Client: The target is a putative restriction endonuclease domain-containing protein from Streptomycetaceae.

Target sequence: MTVLDRIWRDVEAQTNIEGYVVEIIDGKVIMTPQSPVQSNTIRSLIRQAERELGEEVPLVFDVGIDFPGETSLAPDIAILDLDAQPRGKRYVYMDVVAVIEVVSTKDDPNDYGTKVAKYSHFGIETYLIVDPFTRICTLHEGSGPEGYGKSTAFAYGDVVTMDLADGRKFAVDTSGFPGENGK

Starting minibinder: SERRERIRRALRAAIDRMLEFIRARREGKPVPPGLEIDLRRALRDATPEEIEEFKQELLRRFKEEFRRR

In silico complex, binder last:
């Protein structure tokens, strides 16, 4: 555990930093505001996941996921292995079977760049980007050290099927998702 | 030393940038889409005492900023 990671764990334990997600990427502090459209989209996704994968589906939101290389991410939704156990108040990346990120700020390079590379490199087999600004969902599949093997774009209104590494399937209905520009 | 002063200044400036970002957004001012702060060099060069000082100042400033929660 790095110095920066220890500092931020202590800060999180003693203060509420509401309205922001704080992540550590390659030893840099990244502070991103949350949005109401993002929040509503996450709520829809969680409700759908509970319906399709079971009320007791192991998933987390607002929970830190520890990665190698001075990296601590807090994905909007992490779908976990059925046997996943927390390490304190966090999980380790090895327990994550899929990630869904809902873009909260226009042109965020982390969701489409840095996080794509990180999730693929560390074996997160399925990564879904939900973008209220473009109304496009991007599904990345087939993790590998050089990137995902398949990436597919879907328009809002489509059903996006996430094939999870453990054999589970999650069919995401995007027709009710709110958009940022035009509601 | 001058190096120690630069390290402390860099760490303090990071806290100021975080609080400025939070306050500007709260006040409805235009803000960038997110804040990125690179503390790798400053923390690598900092003594344990300087790291602890930074943590305590960060905690103090954030507790004051978010006290009503």
């Amino acid at each position: 555990m790095t110095v920066l990671d220890r500092i931020w764990r202590d800060v999180e334990a003693q203060t509420n930093i509401e309205g922001y997600v704080v992540e550590i990427i390659d030893g840099k502090v990244i502070m991103t505001p949350q949005s109401p459209v993002q929040s509503n989209t996450i709520r829809s996704l969680i409700r759908q996941a509970e319906r399709e994968l079971g009320e007791e589906v192991p998933l987390v939101f607002d929970v830190g996921i520890d990665f190698p290389g001075e990296t601590s991410l807090a994905p909007d939704i992490a779908i976990l292995d059925l046997d996943a156990q927390p390490r304190g108040k966090r999980y380790v990346y090895m327990d994550v079977v899929a990630v869904i990120e809902v873009v909260s700020t226009k042109d965020d390079p982390n969701d489409y760049g840095t996080k794509v590379a990180k999730y693929s490199h560390f074996g997160i087999e399925t990564y879904l980007i939900v973008d209220p600004f473009t109304r496009i969902c991007t599904l990345h599949e087939g993790s590998g050290p050089e990137g995902y093997g398949k990436s597919t774009a879907f328009a809002y209104g489509d059903v996006v099927t996430m094939d999870l590494a453990d054999g589970r399937k999650f069919a995401v209905d995007t027709s009710g998702f709110p958009g940022e520009n035009g509601k | 030393s001058e190096r120690r002063e630069r390290i402390r200044r860099a760490l303090r400036a990071a806290i100021d940038r975080m609080l400025e970002f939070i306050r500007a957004r709260r006040e409805g001012k235009p803000v960038p889409p997110g804040l990125e702060i690179d503390l790798r060099r400053a923390l690598r060069d900092a003594t344990p005492e300087e790291i602890e000082e930074f943590k305590q100042e960060l905690l103090r400033r954030f507790k004051e900023e978010f006290r009503r929660r």

Consultant: All structures and binding outcomes here are computed predictions, not measurements.

Client: Is there any binding penalty from D38M+L43I+F66N in the binder?

Consultant: Yes, a large predicted penalty. Originally, loop residue D38 rests against target K28, L43 in helix 2 against target L4 and I7, and F66 in helix 3 against target I17. The variant cannot be placed reliably, so its contacts are unknown and no single mutation can be blamed. The starting sequence remains the working design.

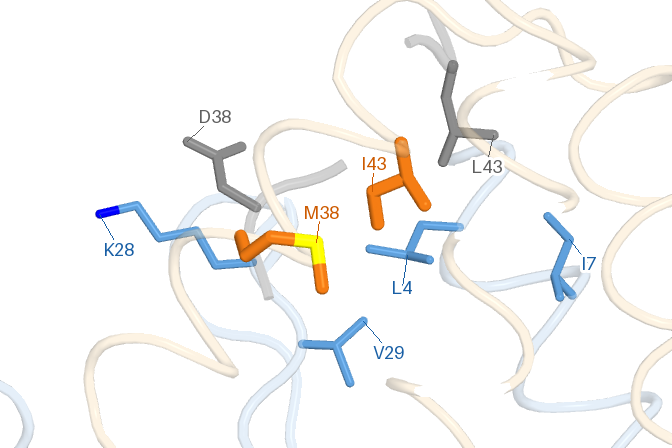
L43I and D38M overlaid on the earlier pose near target L4, I7 and K28, with old side chains gray, new ones orange and target residues blue. Throughout, dashed lines are the polar contacts of just the one model drawn; a bond that most other predictions lack is treated as absent in the text.

Client: Is R25H a gain, a loss or neutral for binding?

Consultant: A predicted gain, and it joins the working design. Both side chains reach from helix 1 to target Y20 and P33. Arginine hydrogen-bonds to the backbone of target Q34, whereas the shorter histidine bonds to Y20. Binder I22 adds a backbone hydrogen bond to that tyrosine, and binder F62 meets target M31. Better anchoring around Y20 probably explains the gain.

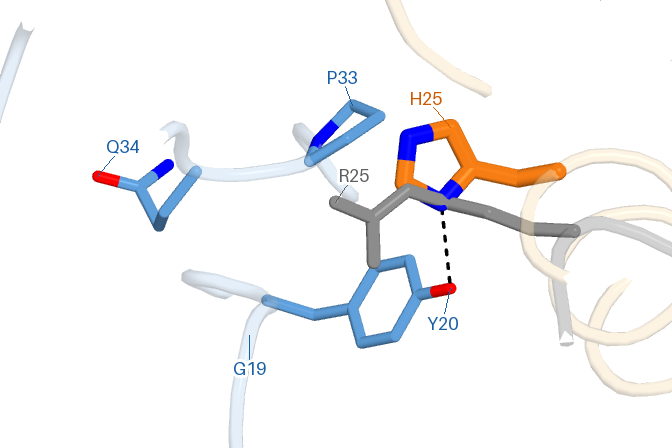
R25H beside target Y20, P33 and Q34.

Client: What does I51F+L58K+R68K do to complex formation?

Consultant: It is predicted to disfavour it, so the set is dropped. In helix 3, F51 trades target V3 and I7 for M1, R6 and R9. Position 58 leaves target W8 and V11 for Q14 and a salt bridge with D10, while position 68 loses its bridge to target E18. The new charge pair may be poor compensation for lost hydrophobic contact.

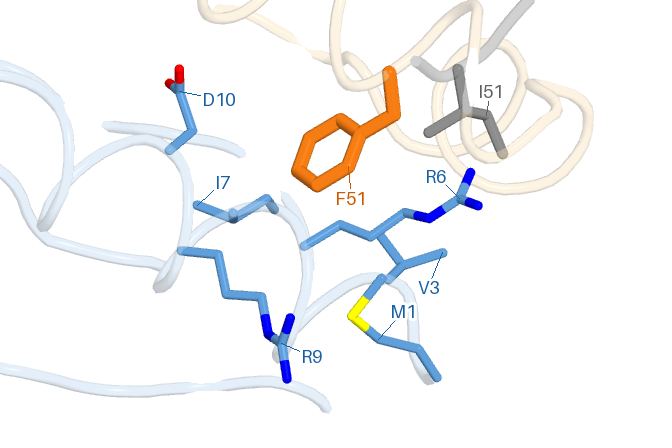
I51F with target M1, V3, R6, I7 and R9.

Client: Does F21I+H25W+I37F bind more tightly than the working design?

Consultant: No, far less tightly in the prediction. In helix 1, I21 gives up phenylalanine's contacts with target Y20, M31 and P33, and W25 still touches Y20 but without the hydrogen bond. On the binder's strand, F37 adds contact with target M31. The damage plausibly lies in helix 1, although the mutations are not separated.

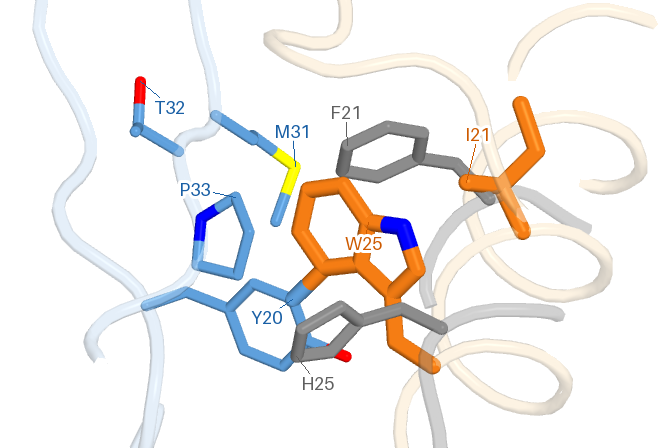
H25W and F21I near target Y20, M31 and P33.

Client: Does K63Q carry a binding penalty?

Consultant: None is predicted, and no bonus either. Lysine in helix 3 lies against target Q14 and T15; glutamine instead hydrogen-bonds to the Q14 backbone. That looks like an even exchange, and K63 stays.

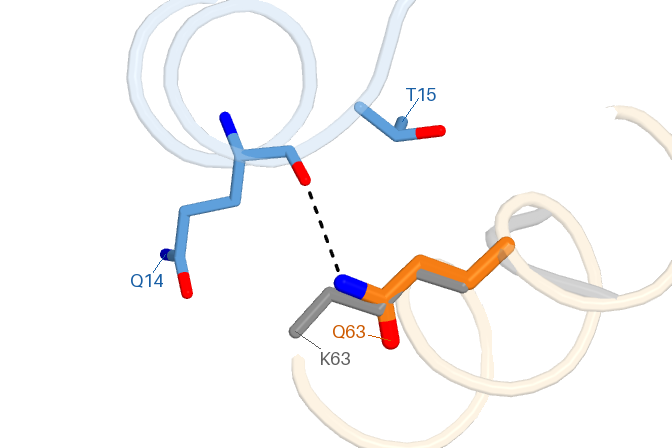
K63Q beside target Q14 and T15.

Client: How would you label L35F+R40E+K55P: gain, loss or neutral?

Consultant: A large predicted loss. Strand residue F35 keeps the backbone bond to target M31, but E40 in helix 2 lets go of target G27 and K28. P55 touches target D10 and V11, without lysine's I7 contact or D10 salt bridge. Proline also lacks the amide hydrogen a helix relies on, so it may distort helix 3.

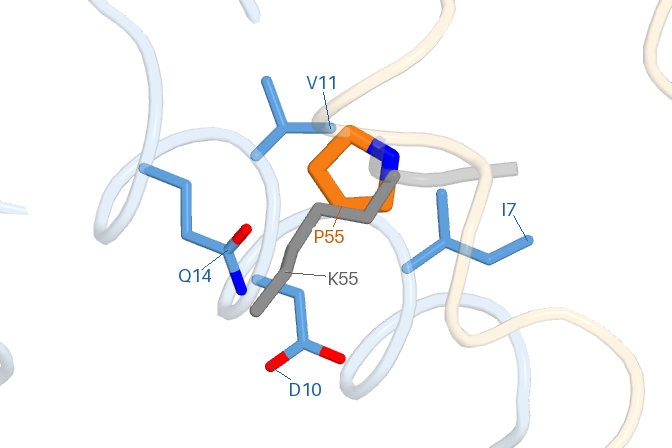
K55P near target I7, D10 and V11, with the old binder overlaid on the new pose.

Client: What is the forecast for complex formation with I37V?

Consultant: It is predicted to be essentially unaffected, so this step is not adopted. Either residue pairs with target V29 through a backbone hydrogen bond, which presumably has no need of isoleucine's extra carbon.

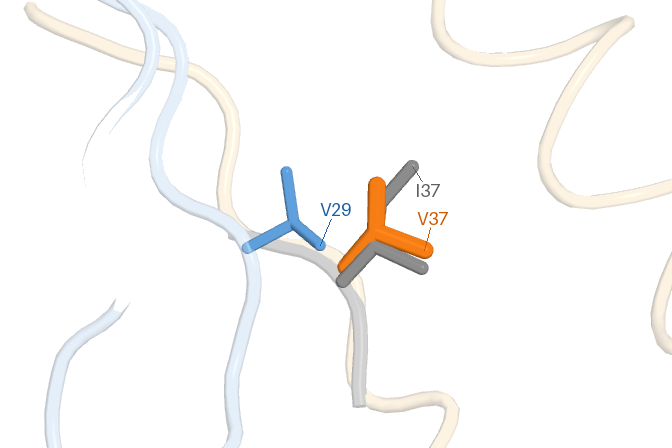
I37V beside target V29.

Client: Is H25R+F62Y+R68W a tighter binder than the working design?

Consultant: No, it is predicted to be much weaker. R25 returns to the target Q34 backbone, and both hydrogen bonds to target Y20 disappear. Y62 keeps target I17 but loses W8 and M31, perhaps because its hydroxyl suits that nonpolar patch poorly. W68 cannot form the salt bridge with target E18. Undoing R25H probably accounts for some of the loss.

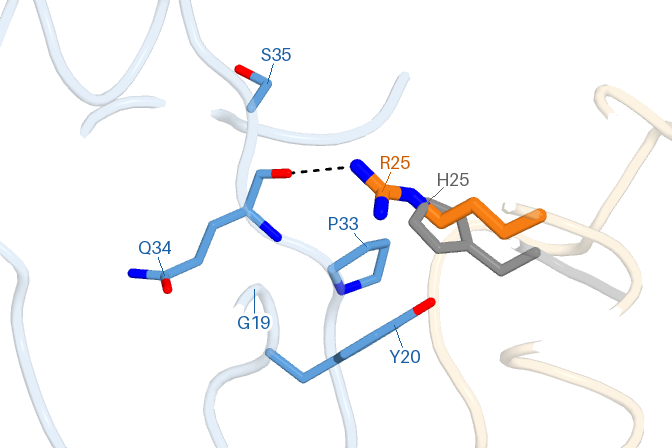
H25R with target Y20, P33 and Q34.

Client: Any binding cost from H25L?

Consultant: Yes, a large predicted cost. Leucine still lies against target Y20 and P33, but its side chain cannot hydrogen-bond. Other contacts shift too, with binder F62 leaving target M31. This lone mutation suggests that histidine's polar bond matters beyond simply filling the space.

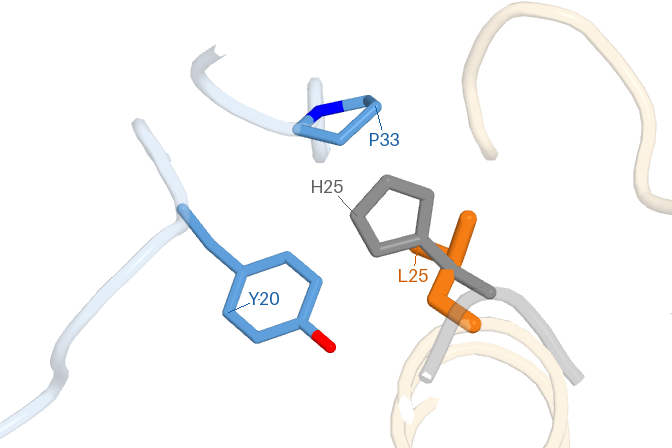
H25L beside target Y20 and P33.

Client: Gain, loss or neutral for I37M?

Consultant: Neutral, as modelled, so the working design is unchanged. Methionine preserves the backbone bond to target V29 and adds side-chain contact there, while binder F62 loses target M31. Backbone pairing again seems to be this position's main job.

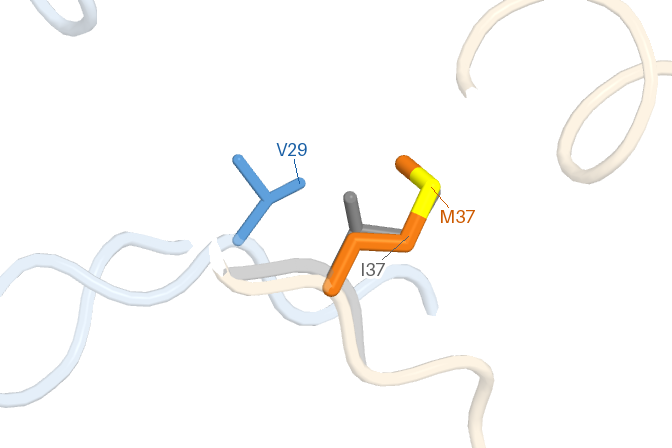
I37M next to target V29.

Client: How should D38Y+K55R+F66I affect complex formation?

Consultant: It is expected to disfavour it strongly. Y38 still meets target K28, and R55 keeps target I7 but loses the D10 salt bridge. Where F66 spans target N16, I17 and Y20, isoleucine reaches only I17. Either loss could matter, and a new bridge from binder R40 to target E70 does not rescue the variant.

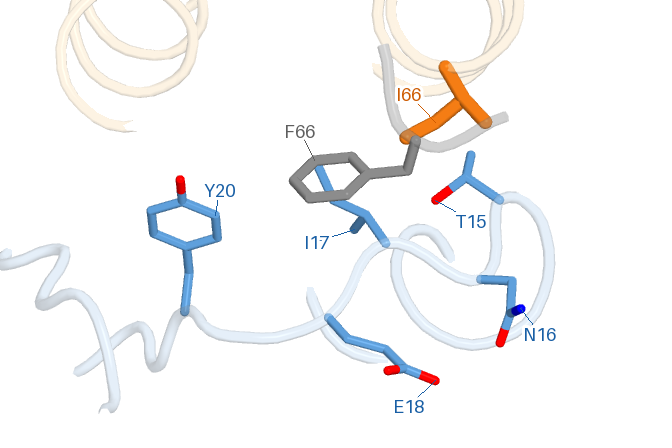
F66I near target N16, I17 and Y20.

Client: Does L59T tighten binding?

Consultant: No, predicted binding is about as tight, and L59 stays. The smaller, more polar threonine in helix 3 keeps target Q14 but loses V11, while binder F62 picks up target T15. Leucine's contact with V11 appears dispensable.

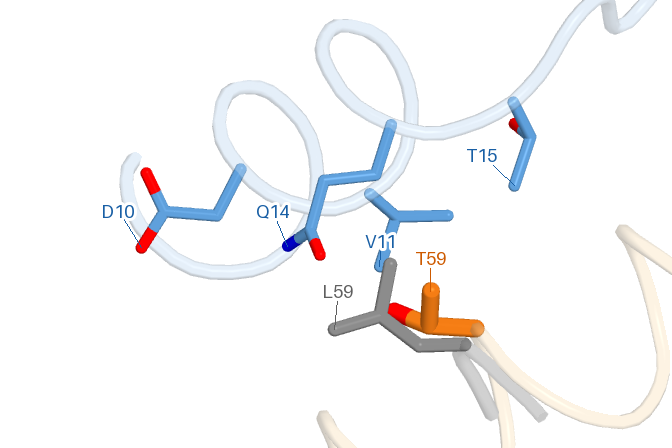
L59T with target V11, Q14 and T15.

Client: Is there a penalty for M18V+F21Q+I22W?

Consultant: Yes, a heavy one is predicted. All three original helix 1 residues touch target M31, with M18 also reaching target W8, and F21 and I22 target Y20. The variant has no dependable docked arrangement to inspect. Shrinking one side chain, making another polar and enlarging the third may spoil this hydrophobic face.

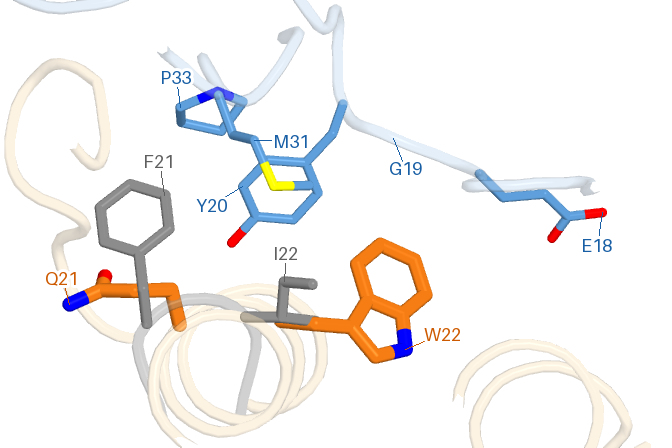
I22W and F21Q with target Y20, M31 and P33.

Client: Which label fits R40G+L59I+F62L: gain, loss or neutral?

Consultant: Neutral in the prediction, so none is kept. G40 loses target G27 and K28, while I59 adds target T15 to V11 and Q14. L62 keeps target I17 and exchanges W8 and M31 for T15. Binder L43 also gains target I7, so the new contacts may offset the lost ones.

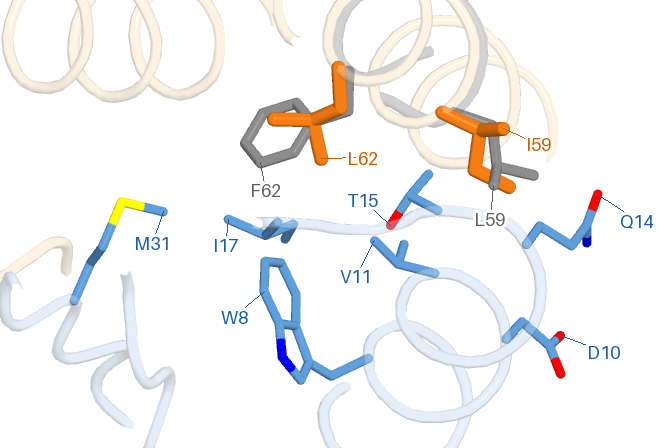
F62L and L59I near target W8, V11, T15, I17 and M31.

Client: What do you predict for complex formation with G34Y+E36S+I37V?

Consultant: It is predicted to be favoured, and all three enter the working design. Loop residue G34 only grazes target M31 and T32, whereas tyrosine lies against I30, T32, P109 and N110. On the strand, S36 gives up the salt bridge to target K28, and V37 keeps its bond to target V29. Since I37V alone is neutral, the ring's added surface is a plausible cause, but its effect is not separated from that of E36S.

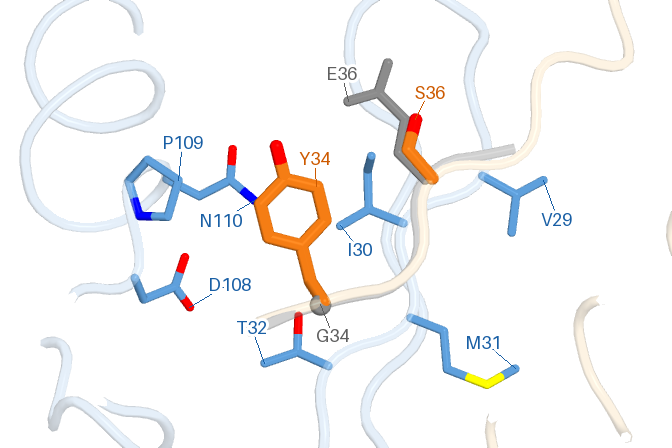
G34Y and E36S with target I30, T32, P109 and N110.

Client: Does M18L+F21Y+F66M hold the target more tightly than this working design?

Consultant: No, less tightly by prediction, so it is set aside. L18 keeps target M31 but loses W8, and Y21 retains target M31 and P33. M66 only brushes the target loop around N16 and I17, and no longer reaches Y20. Thinner hydrophobic coverage from positions 18 and 66 may be responsible.

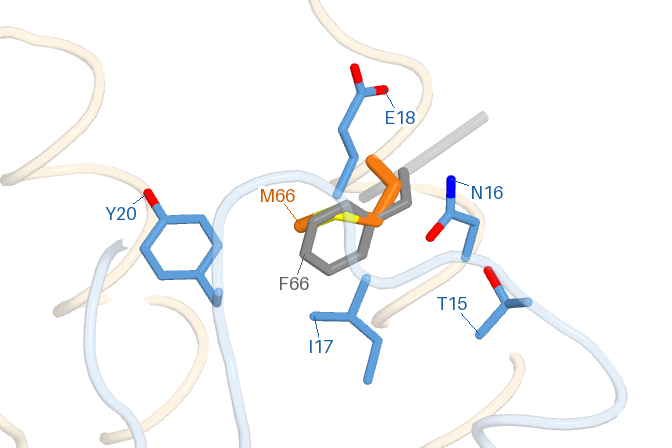
F66M near target N16, I17, E18 and Y20.

Client: Any binding penalty from R40G alone?

Consultant: Yes, a penalty is predicted, so R40 stays. Arginine rests against target G27 and K28 despite the lysine's like charge; glycine hardly reaches G27. Lost contact or a more flexible helix 2 could explain it. The earlier neutral step containing R40G had other mutations and a different background, which may have masked the cost.

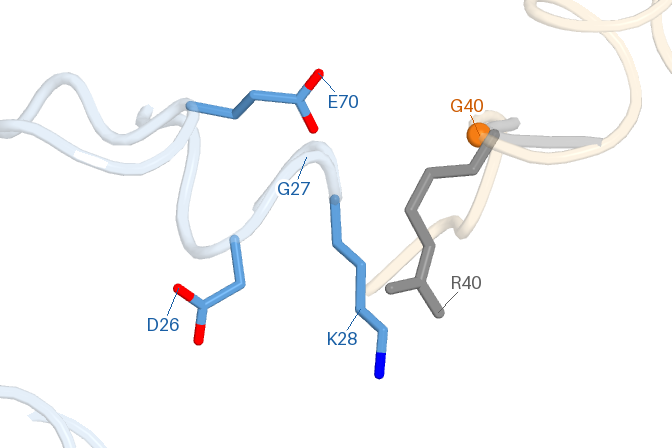
R40G beside target G27 and K28.

Client: Which design comes out best overall?

Consultant: The one carrying R25H+G34Y+E36S+I37V. It is predicted to bind far better than the starting design, with a confidently modelled interface.

Final sequence: SERRERIRRALRAAIDRMLEFIRAHREGKPVPPYLSVDLRRALRDATPEEIEEFKQELLRRFKEEFRRR

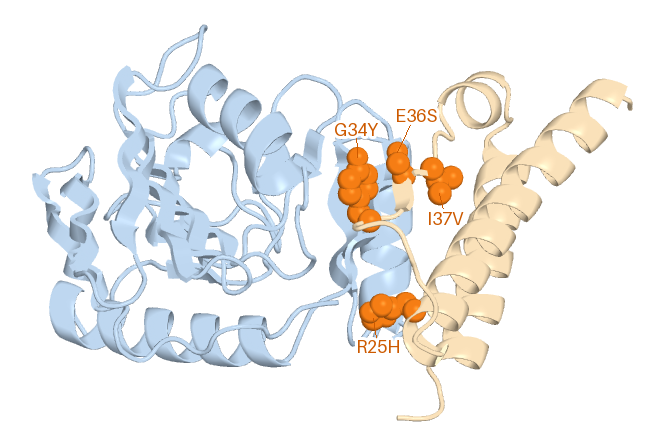
The whole final complex, with the target pale blue, the binder pale orange and side chains that differ from the start as orange spheres.

Client: What does this target want from a binder?

Consultant: The predictions favour broad hydrophobic contact with a few well-placed polar bonds. In helix 1, that means M18, F21 and I22 around target M31, and histidine at 25 to hydrogen-bond with target Y20. Binder positions 35 and 37 pair through their backbones with target M31 and V29, and 37 accepts isoleucine, valine or methionine. Tyrosine at 34, introduced alongside S36 and V37, extends the interface to target P109 and N110.

In helix 3, the favoured design sets nonpolar I51, F54, L58 and F62 along target V3, I7, W8 and V11. Binder K55 pairs with target D10, and binder F66 covers target I17 and Y20. Positions 59 and 63 tolerate threonine and glutamine respectively.

The predictions argue most directly against leucine at binder position 25 and, in the final design, glycine at 40. With less certainty, because those mutations come in groups, they also discourage replacing F66, remodelling helix 1's hydrophobic face, placing a charge at 58 or putting proline in helix 3.